Shaping a nanobody against a bacterial growth inhibitor

This site on a bacterial growth inhibitor poses a problem of mixed chemistry. Nonpolar side chains lie among arginines on its strands, while a nearby helix and loops add polar groups and charges of both signs. A binder has to cover the oily parts without stranding polar groups away from water. All structures and binding outcomes here are computed, and none is measured.

Target sequence: MTSTVELGEVYVCVFPFTSGQAAKARPVLVLMDLGPDCLVCRITSVPHRGFLDLPVANWQEAGLEKPSTIRLSRLVTVEKPLLRLRIGRLAREDFDRVRALWNEKFRL

Starting nanobody (VHH): QVQLVESGGGVVQPGRSLRLSCAASGFDFKKSNVGWYRQAPGKQRELVASINSYGSVINYADSVKGRFTISRDNSKNTMYLQMNSLKPEDTAVYYCAKIFHWDSGYYNYWGQGTQVTVSS

Folding the sequences together gives this model.
Amino acid sequence: MTSTVELGEVYVCVFPFTSGQAAKARPVLVLMDLGPDCLVCRITSVPHRGFLDLPVANWQEAGLEKPSTIRLSRLVTVEKPLLRLRIGRLAREDFDRVRALWNEKFRL
Amino acid sequence: QVQLVESGGGVVQPGRSLRLSCAASGFDFKKSNVGWYRQAPGKQRELVASINSYGSVINYADSVKGRFTISRDNSKNTMYLQMNSLKPEDTAVYYCAKIFHWDSGYYNYWGQGTQVTVSS
Repeated sequence: MTSTVELGEVYVCVFPFTSGQAAKARPVLVLMDLGPDCLVCRITSVPHRGFLDLPVANWQEAGLEKPSTIRLSRLVTVEKPLLRLRIGRLAREDFDRVRALWNEKFRL
Repeated sequence: QVQLVESGGGVVQPGRSLRLSCAASGFDFKKSNVGWYRQAPGKQRELVASINSYGSVINYADSVKGRFTISRDNSKNTMYLQMNSLKPEDTAVYYCAKIFHWDSGYYNYWGQGTQVTVSS
């Protein structure tokens, strides 16, 4: 929505389709401000238990309408205009768990 | 089933105030993100203000920051927009919206709109 985004913010992101399907809005977690673009990962209401999946403990505080899972395996870089609306920010507890999992698993 | 009914629009002089109300029904208002959009003739509908279900995140368009205040009363299923220091460029139809972000072909539901006209 604006020119600056912050790590840990939750946005509604609209993903356009080329197949004639209506665009879908999905919540995403901001991971990195890249200038005109933003690195995000998907948040889903479908439970997942992969090694890069985290349930959101404080989902209402994050602006989500139902229990949700952060999927660090579903990274995408999007243009900032596709981040249509900021709806929340992860609670400190949830963000700390995201940071810990990222730092543990994303080693080169 | 989702119903959003705006009220409080009218014709006012520049510098005056209006308060818009949005009565919501047919969905769980307290768990929903909601907002106000506006559309001036010949322009695209734009976000004016939004407030999340928890009340912790509020967004404003840059053009209205410091002049407009969004609020919600979950006990009355009602959202408000206090519009102060109105300018001619605020003239538009104002729409109440439920912001929908899961598994639909739509990311907003709209009310019918209420006209706000700011003119001398």

Numbering is sequential along each chain and follows no antibody scheme. Every edit is made to the running best nanobody, whose binding loops are CDR1, CDR2 and CDR3.

Trial 1. Binder K31 in CDR1 grazes target Q60 and E65. Does K31H raise predicted binding? Result: It doesn't; binding is flat, and the edit is dropped. The histidine rests against target W59 and Q60, and binder G105 gains a backbone hydrogen bond with target A25, but the added contacts bring no evident benefit.

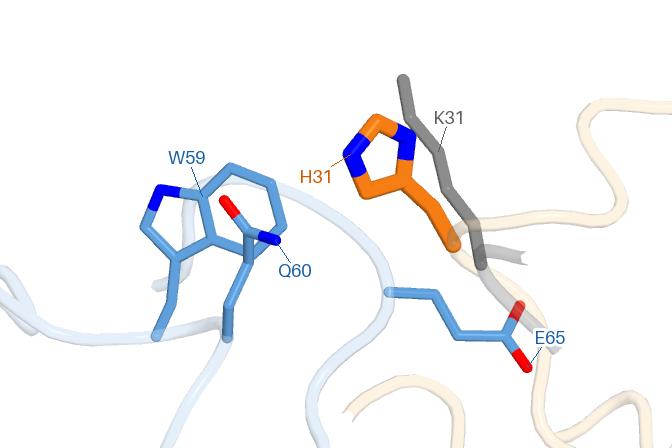
Binder K31H beside target W59, Q60 and E65, with the old side chain gray, the new one orange and target residues blue. These views use one predicted model apiece and draw its polar contacts as dashes; only those that persist from model to model count as bonds in the text.

Trial 2. Binder V57 in CDR2 lies against target strand residues R86, I87 and G88. True or false: V57T would favor binding. Result: True, as modelled, and this becomes the running best. Threonine keeps the same neighbors, while binder N59 gains a hydrogen bond to target R86. A hydroxyl on a valine-sized frame may better suit this partly polar strand.

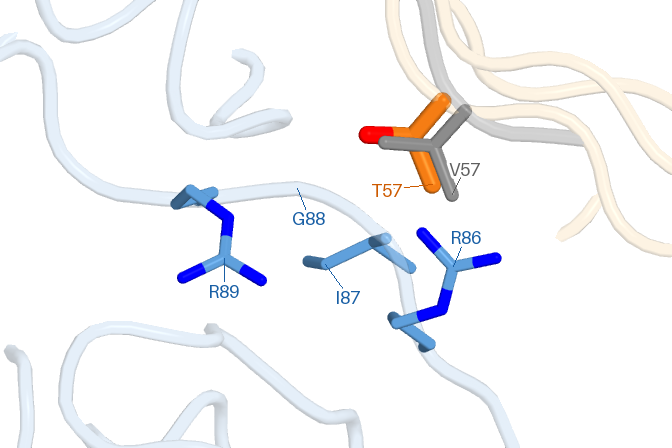
Binder V57T beside target R86, I87, G88 and R89.

Trial 3. Binder G105 in CDR3 brushes target A23 and K24. Does G105N tend to improve or spoil predicted binding? Result: It seems to do neither, so glycine stays. The asparagine only skims target A23, apparently finding no partner for its amide.

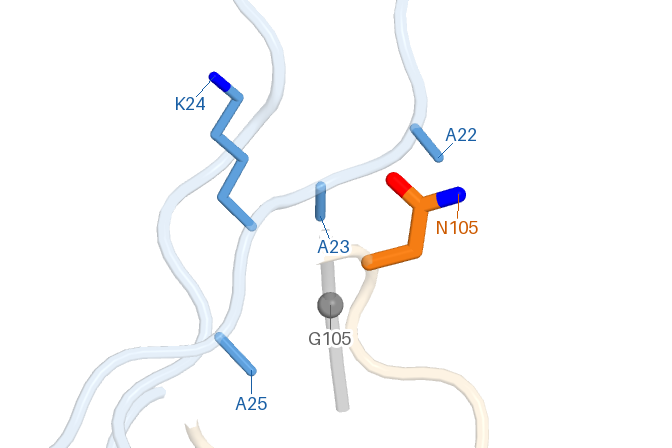
Binder G105N beside target A22, A23, K24 and A25.

Trial 4. Binder Y54 in CDR2 rests on target helix residues Q60 and E61. Does Y54N weaken the interaction? Result: No, the computed interaction is essentially unaffected, and the running best stands. Contact with the helix thins, and binder N59 loses its new bond to target R86. Neither seems essential, so that bond alone is unlikely to explain trial 2.

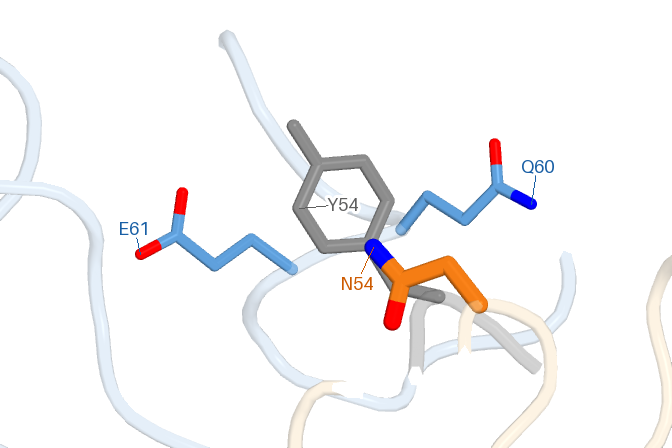
Binder Y54N beside target Q60 and E61.

Trial 5. Binder S50 in CDR2 lightly touches target L85. Say whether S50L raises binding. Result: It doesn't; it lowers predicted binding sharply and is discarded. The leucine makes only glancing contact with target R86 and I87. The contacts do not explain so large a loss, though there may be too little room for a bigger side chain.

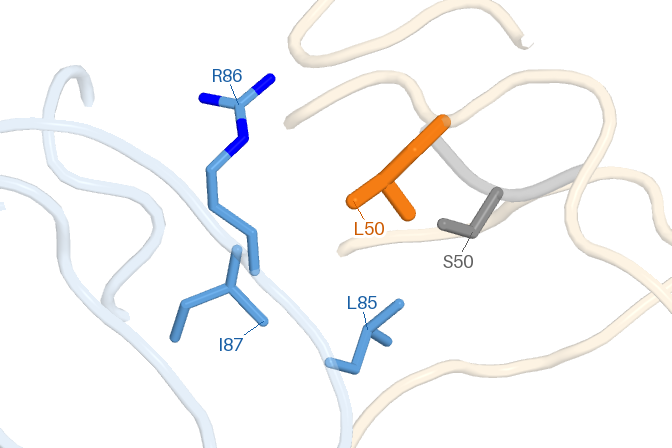
Binder S50L beside target L85, R86 and I87.

Trial 6. Binder G105 sits at the fringe of target A23 and K24. True or false: G105R would favor binding. Result: False; binding is predicted to be unaffected, and the edit is dropped. The arginine finds no lasting partner and probably points into water.

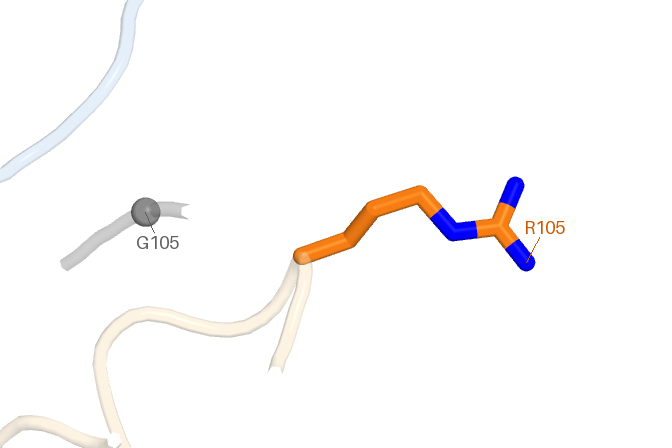
Binder G105R, with the old binder laid onto the new pose and no target residue near enough to draw.

Trial 7. Binder K31 grazes target Q60 and E65, and binder N33 in CDR1 hydrogen-bonds with target G63 and E65. Binder S53 in CDR2 brushes target Q60, while binder W102 in CDR3 covers target P27, I43 to S45, and L64 to K66. Do K31L, N33T, S53N and W102Q together improve or spoil binding? Result: They improve predicted binding, and all are carried forward. Binder L31 meets target Q60, and binder T33 meets target I87. The new asparagine bonds to the backbone of target Q60 and lies against G63. The glutamine stays on target P27 and hydrogen-bonds with E65, including its backbone, and S68. Nearby, binder F100 settles on target V12 and P27 as binder H101 withdraws. Amides may pay off by satisfying exposed backbone groups, but no single edit can take the credit.

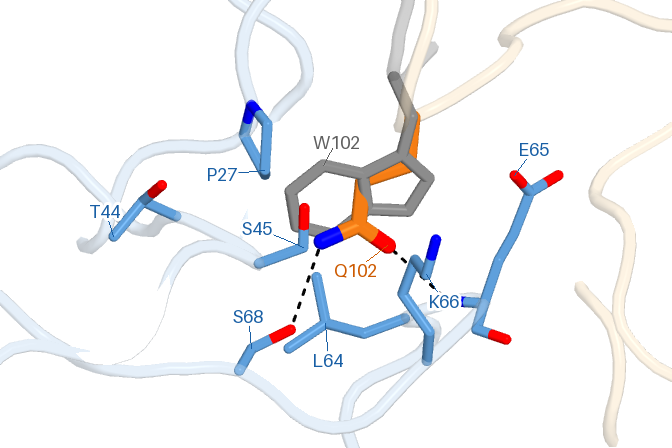
Binder W102Q beside target P27, T44, S45, L64, E65, K66 and S68.

Trial 8. Binder L31 leans on target Q60. Does L31V weaken the interaction? Result: No, the modelled interaction is about the same, and leucine stays. Valine contacts target E65 instead. Together with trial 1, this suggests a tolerant position.

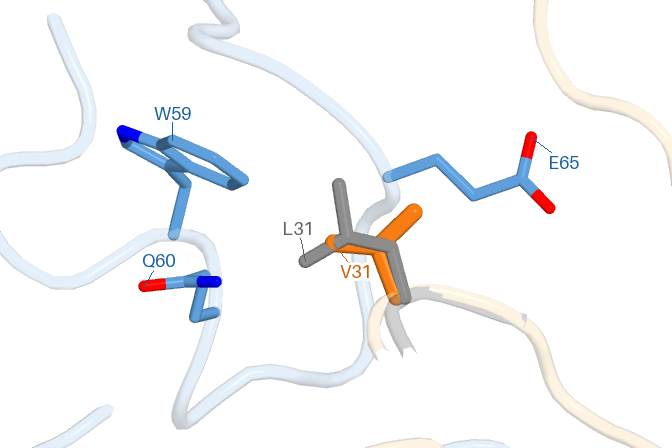
Binder L31V beside target W59, Q60 and E65.

Trial 9. Binder F100 in CDR3 covers target V12, A25, R26 and P27. Does F100W raise binding? Result: It doesn't; predicted binding is flat, and phenylalanine stays. Tryptophan keeps target V12 and P27 and reaches I87, while binder Q102 loses its contact with target P27. The larger ring seems merely to trade contacts.

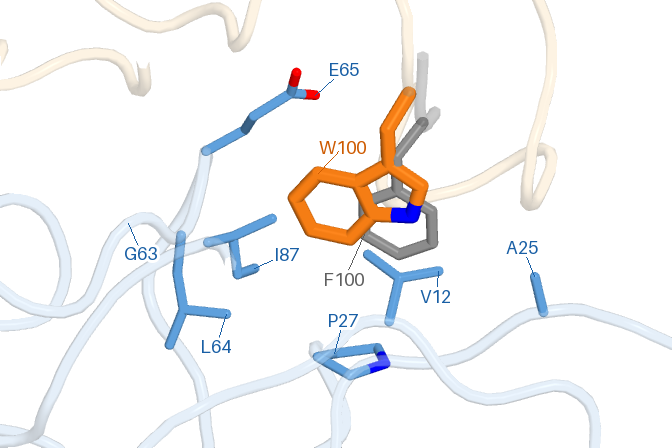
Binder F100W beside target V12, A25, P27, G63, L64, E65 and I87.

Trial 10. Binder S32 in CDR1 grazes target E65, which forms a salt bridge with binder K98 in CDR3. Also in CDR3, I99 meets target L85, and binder Y107 covers target V12, A25 and R84. True or false: S32R, K98H, I99M and Y107Q together would favor binding. Result: False; they are predicted to disfavor it and are discarded. The arginine takes over the salt bridge and the methionine keeps target L85, but the histidine and glutamine have no stable partners. Binder L31 and N53 also lose their hold on target Q60. Replacing the charge pair apparently cannot offset the other losses.

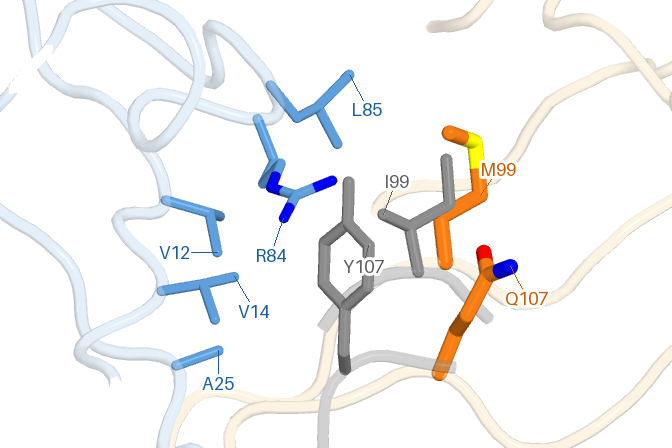
Binder Y107Q and I99M beside target V12, V14, A25, R84 and L85.

Trial 11. Binder T33 rests on target I87, and binder N59 in CDR2 touches target L85 and bonds to R86. Binder K98 pairs with target E65, and binder Y107 covers target V12, A25 and R84. Do T33Y, N59V, K98T and Y107L together improve or spoil binding? Result: They spoil predicted binding badly and are dropped. No reliable bound arrangement emerges, so new contacts cannot be described. Removing hydrogen bonds and a salt bridge while adding bulk at position 33 is a plausible cause.

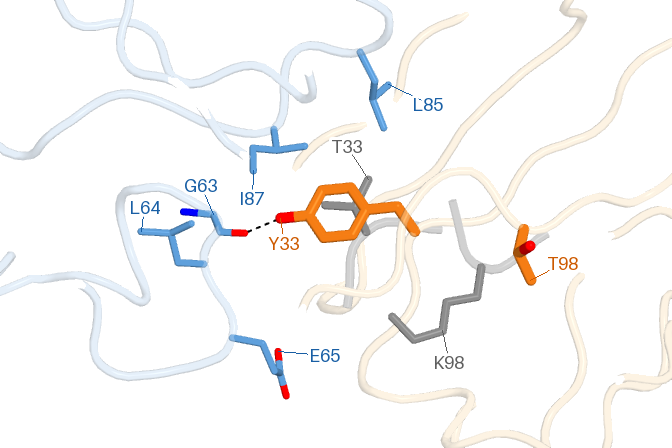
Binder T33Y and K98T with target G63, L64, E65, L85 and I87.

Trial 12. Binder Y54 still lies on target Q60 and E61. Does Y54N weaken the interaction in the present running best? Result: No, the prediction is essentially unchanged, and tyrosine stays. Asparagine just reaches target E61, and binder N59 again loses a bond to target R86. As in trial 4, the ring appears dispensable.

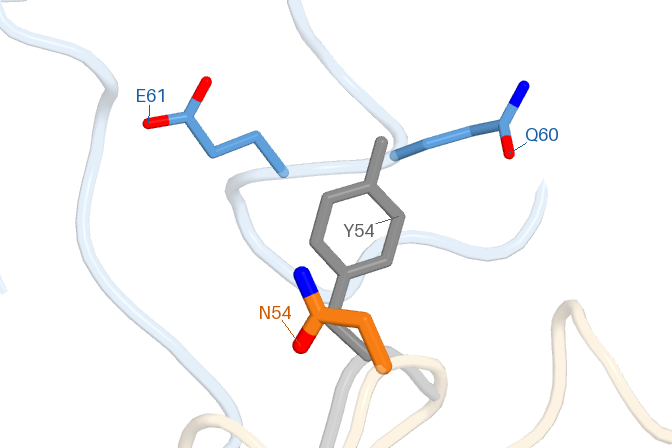
Binder Y54N beside target Q60 and E61.

Trial 13. Binder G105 now shares a backbone hydrogen bond with target A25. Say whether G105N raises binding. Result: It does, by prediction, and this becomes the running best. Asparagine gives up that bond and only brushes target A23 and K24. Binder H101 returns to target V12 and E65 and reaches L64, while binder F100 leaves target V12 and P27 and binder Q102 loses a bond to target E65. The benefit probably comes from resettling CDR3. The same edit is neutral in trial 3, so its value seems to depend on the changes adopted in trial 7.

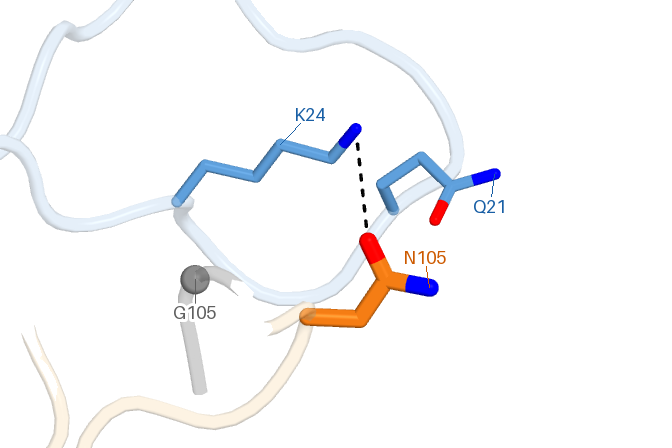
Binder G105N beside target Q21 and K24, with the old binder laid onto the new pose.

Trial 14. Binder N52 in CDR2 hydrogen-bonds to the backbone of target I87. True or false: N52A would favor binding. Result: False; it is expected to disfavor binding, and asparagine stays. Alanine touches target I87, but a methyl group cannot hydrogen-bond. Binder T57 picks up a bond to that backbone, apparently an inadequate substitute, and binder Y54 and N59 each lose some contact.

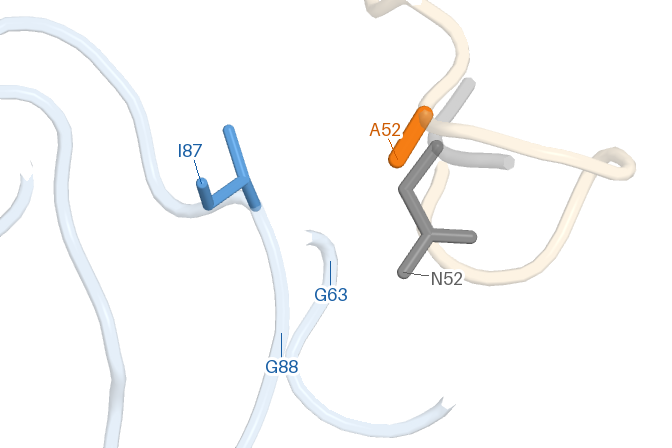
Binder N52A beside target G63, I87 and G88.

Trial 15. Binder S56 in CDR2 skims target E61. Does S56Y tend to improve or spoil binding? Result: It tends to spoil computed binding and is dropped. The tyrosine finds no settled contact. In CDR3, binder H101 leaves target V12, L64 and E65 as binder F100 moves in. This partly reverses the shift of trial 13, which may account for the loss.

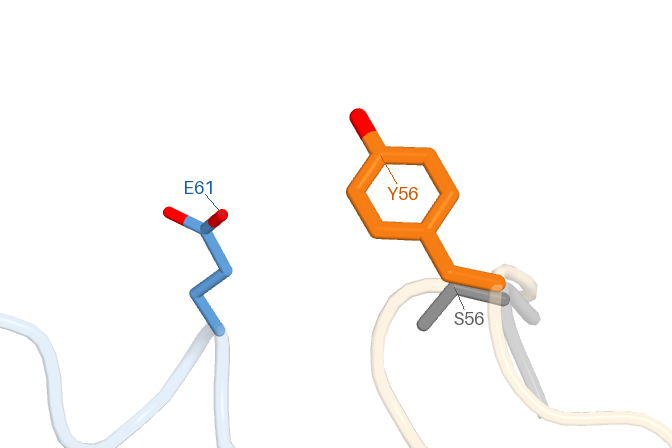
Binder S56Y beside target E61.

Trial 16. Binder N53 bonds to the backbone of target Q60 and L64, and binder S56 skims target E61. Binder K98 pairs with target E65, while binder H101 covers target V12, L64, E65 and I87. Do N53L, S56R, K98N and H101V together weaken the interaction? Result: Yes, the predicted interaction weakens greatly, and none is kept. Leucine lies against target G63 and E65 without the hydrogen bonds, and the other new residues make no lasting contact. Losing polar anchors and ring packing together is the likely cause, though their shares cannot be separated.

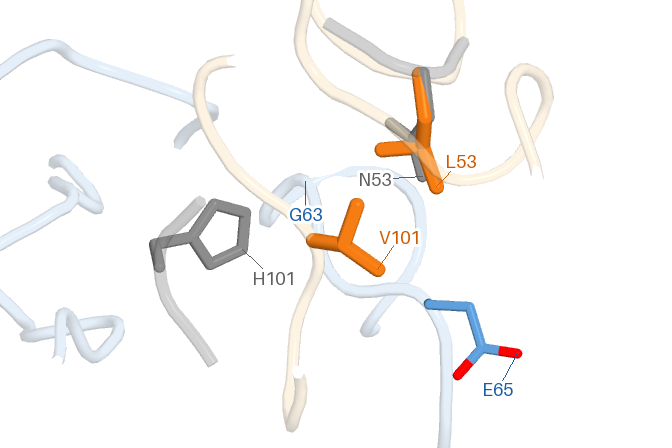
Binder H101V and N53L with target G63 and E65, the old binder laid onto the new pose.

Trial 17. Binder Y54 rests on target Q60 and E61, and the backbone of binder I58 in CDR2 bonds to target R86. In CDR3, S104 grazes target R26, and binder N105 grazes target A23 and K24. Do Y54F, I58P, S104G and N105G together raise binding? Result: They don't; modelled binding falls steeply, and all are discarded. Phenylalanine keeps the helix contacts, but proline, which has no backbone NH, loses the bond to target R86. The glycines touch little and may loosen CDR3, where H101 loses target L64. Backbone effects are plausible, but no edit is isolated.

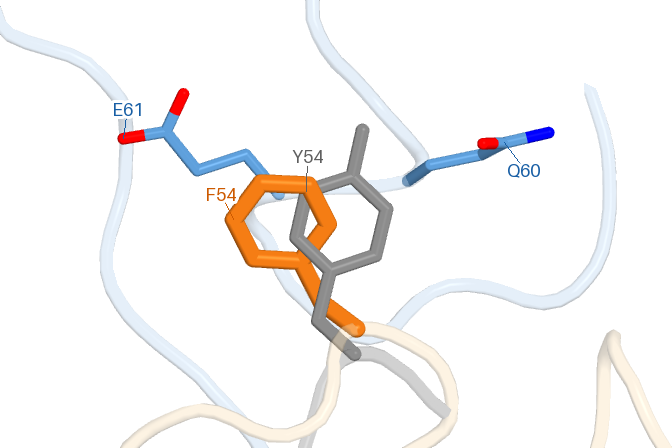
Binder Y54F beside target Q60 and E61.

Trial 18. Binder Y54 lies on target Q60 and E61, and binder Q102 hydrogen-bonds to target E65, K66 and S68. Binder D103 in CDR3 bonds to target S45 and pairs with K66, while binder Y107 covers target V12 and A25. True or false: Y54N, Q102Y, D103G and Y107L together would favor binding. Result: False; predicted binding is about the same, and the running best stands. The new tyrosine spreads over target P27, T44, S45 and K66 and bonds to S68, and the glycine makes a backbone bond with target A25. These gains may balance the lost salt bridge, the asparagine's lighter touch and the disengaged leucine.

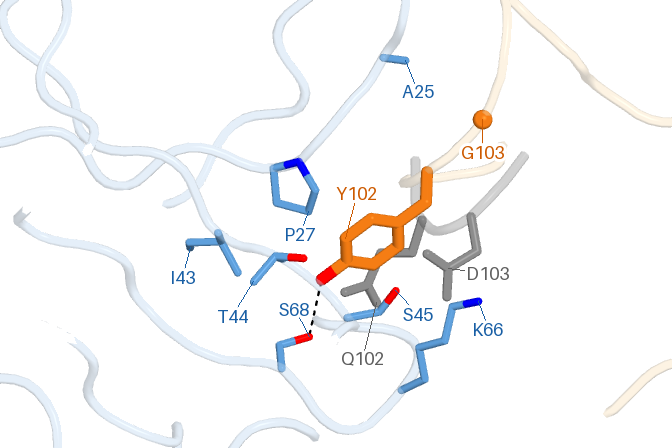
Binder Q102Y and D103G beside target A25, P27, I43, T44, S45, K66 and S68.

The overall best design comes from trial 13. It carries K31L, N33T, S53N, V57T, W102Q and G105N, has a confidently modelled interface, and is predicted to bind far better than the start.

Final sequence: QVQLVESGGGVVQPGRSLRLSCAASGFDFKLSTVGWYRQAPGKQRELVASINNYGSTINYADSVKGRFTISRDNSKNTMYLQMNSLKPEDTAVYYCAKIFHQDSNYYNYWGQGTQVTVSS

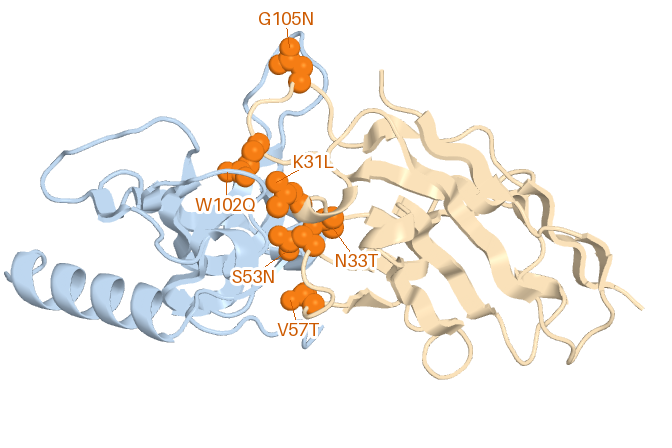
The whole final complex, with the target pale blue, the binder pale orange and side chains that differ from the start as orange spheres.

The predictions favor a binder that hydrogen-bonds to this target's exposed backbone. In CDR2, that means compact polar side chains at N52, T57 and N59 and an unhindered backbone at I58, all along target L85 to I87. Binder N53 supplies an amide for the backbone of target Q60 and L64.

In CDR3, they favor a positive K98 opposite target E65, although that lysine is only ever replaced alongside other edits. Binder I99 supplies nonpolar cover for target L85, and the rings of binder H101 and Y107 gather around target V12. Binder Q102 and D103 match the polar groups around target K66, though a combination including tyrosine and glycine there does comparably. Binder N105 seems to help indirectly, and only in a suitable setting.

Binder positions 31 and 54 tolerate the single edits tried. The predictions argue against bulk at binder S50 or S56, against removing the N52 amide, and against combinations that strip several anchors or bring proline into position 58 alongside extra glycines in CDR3.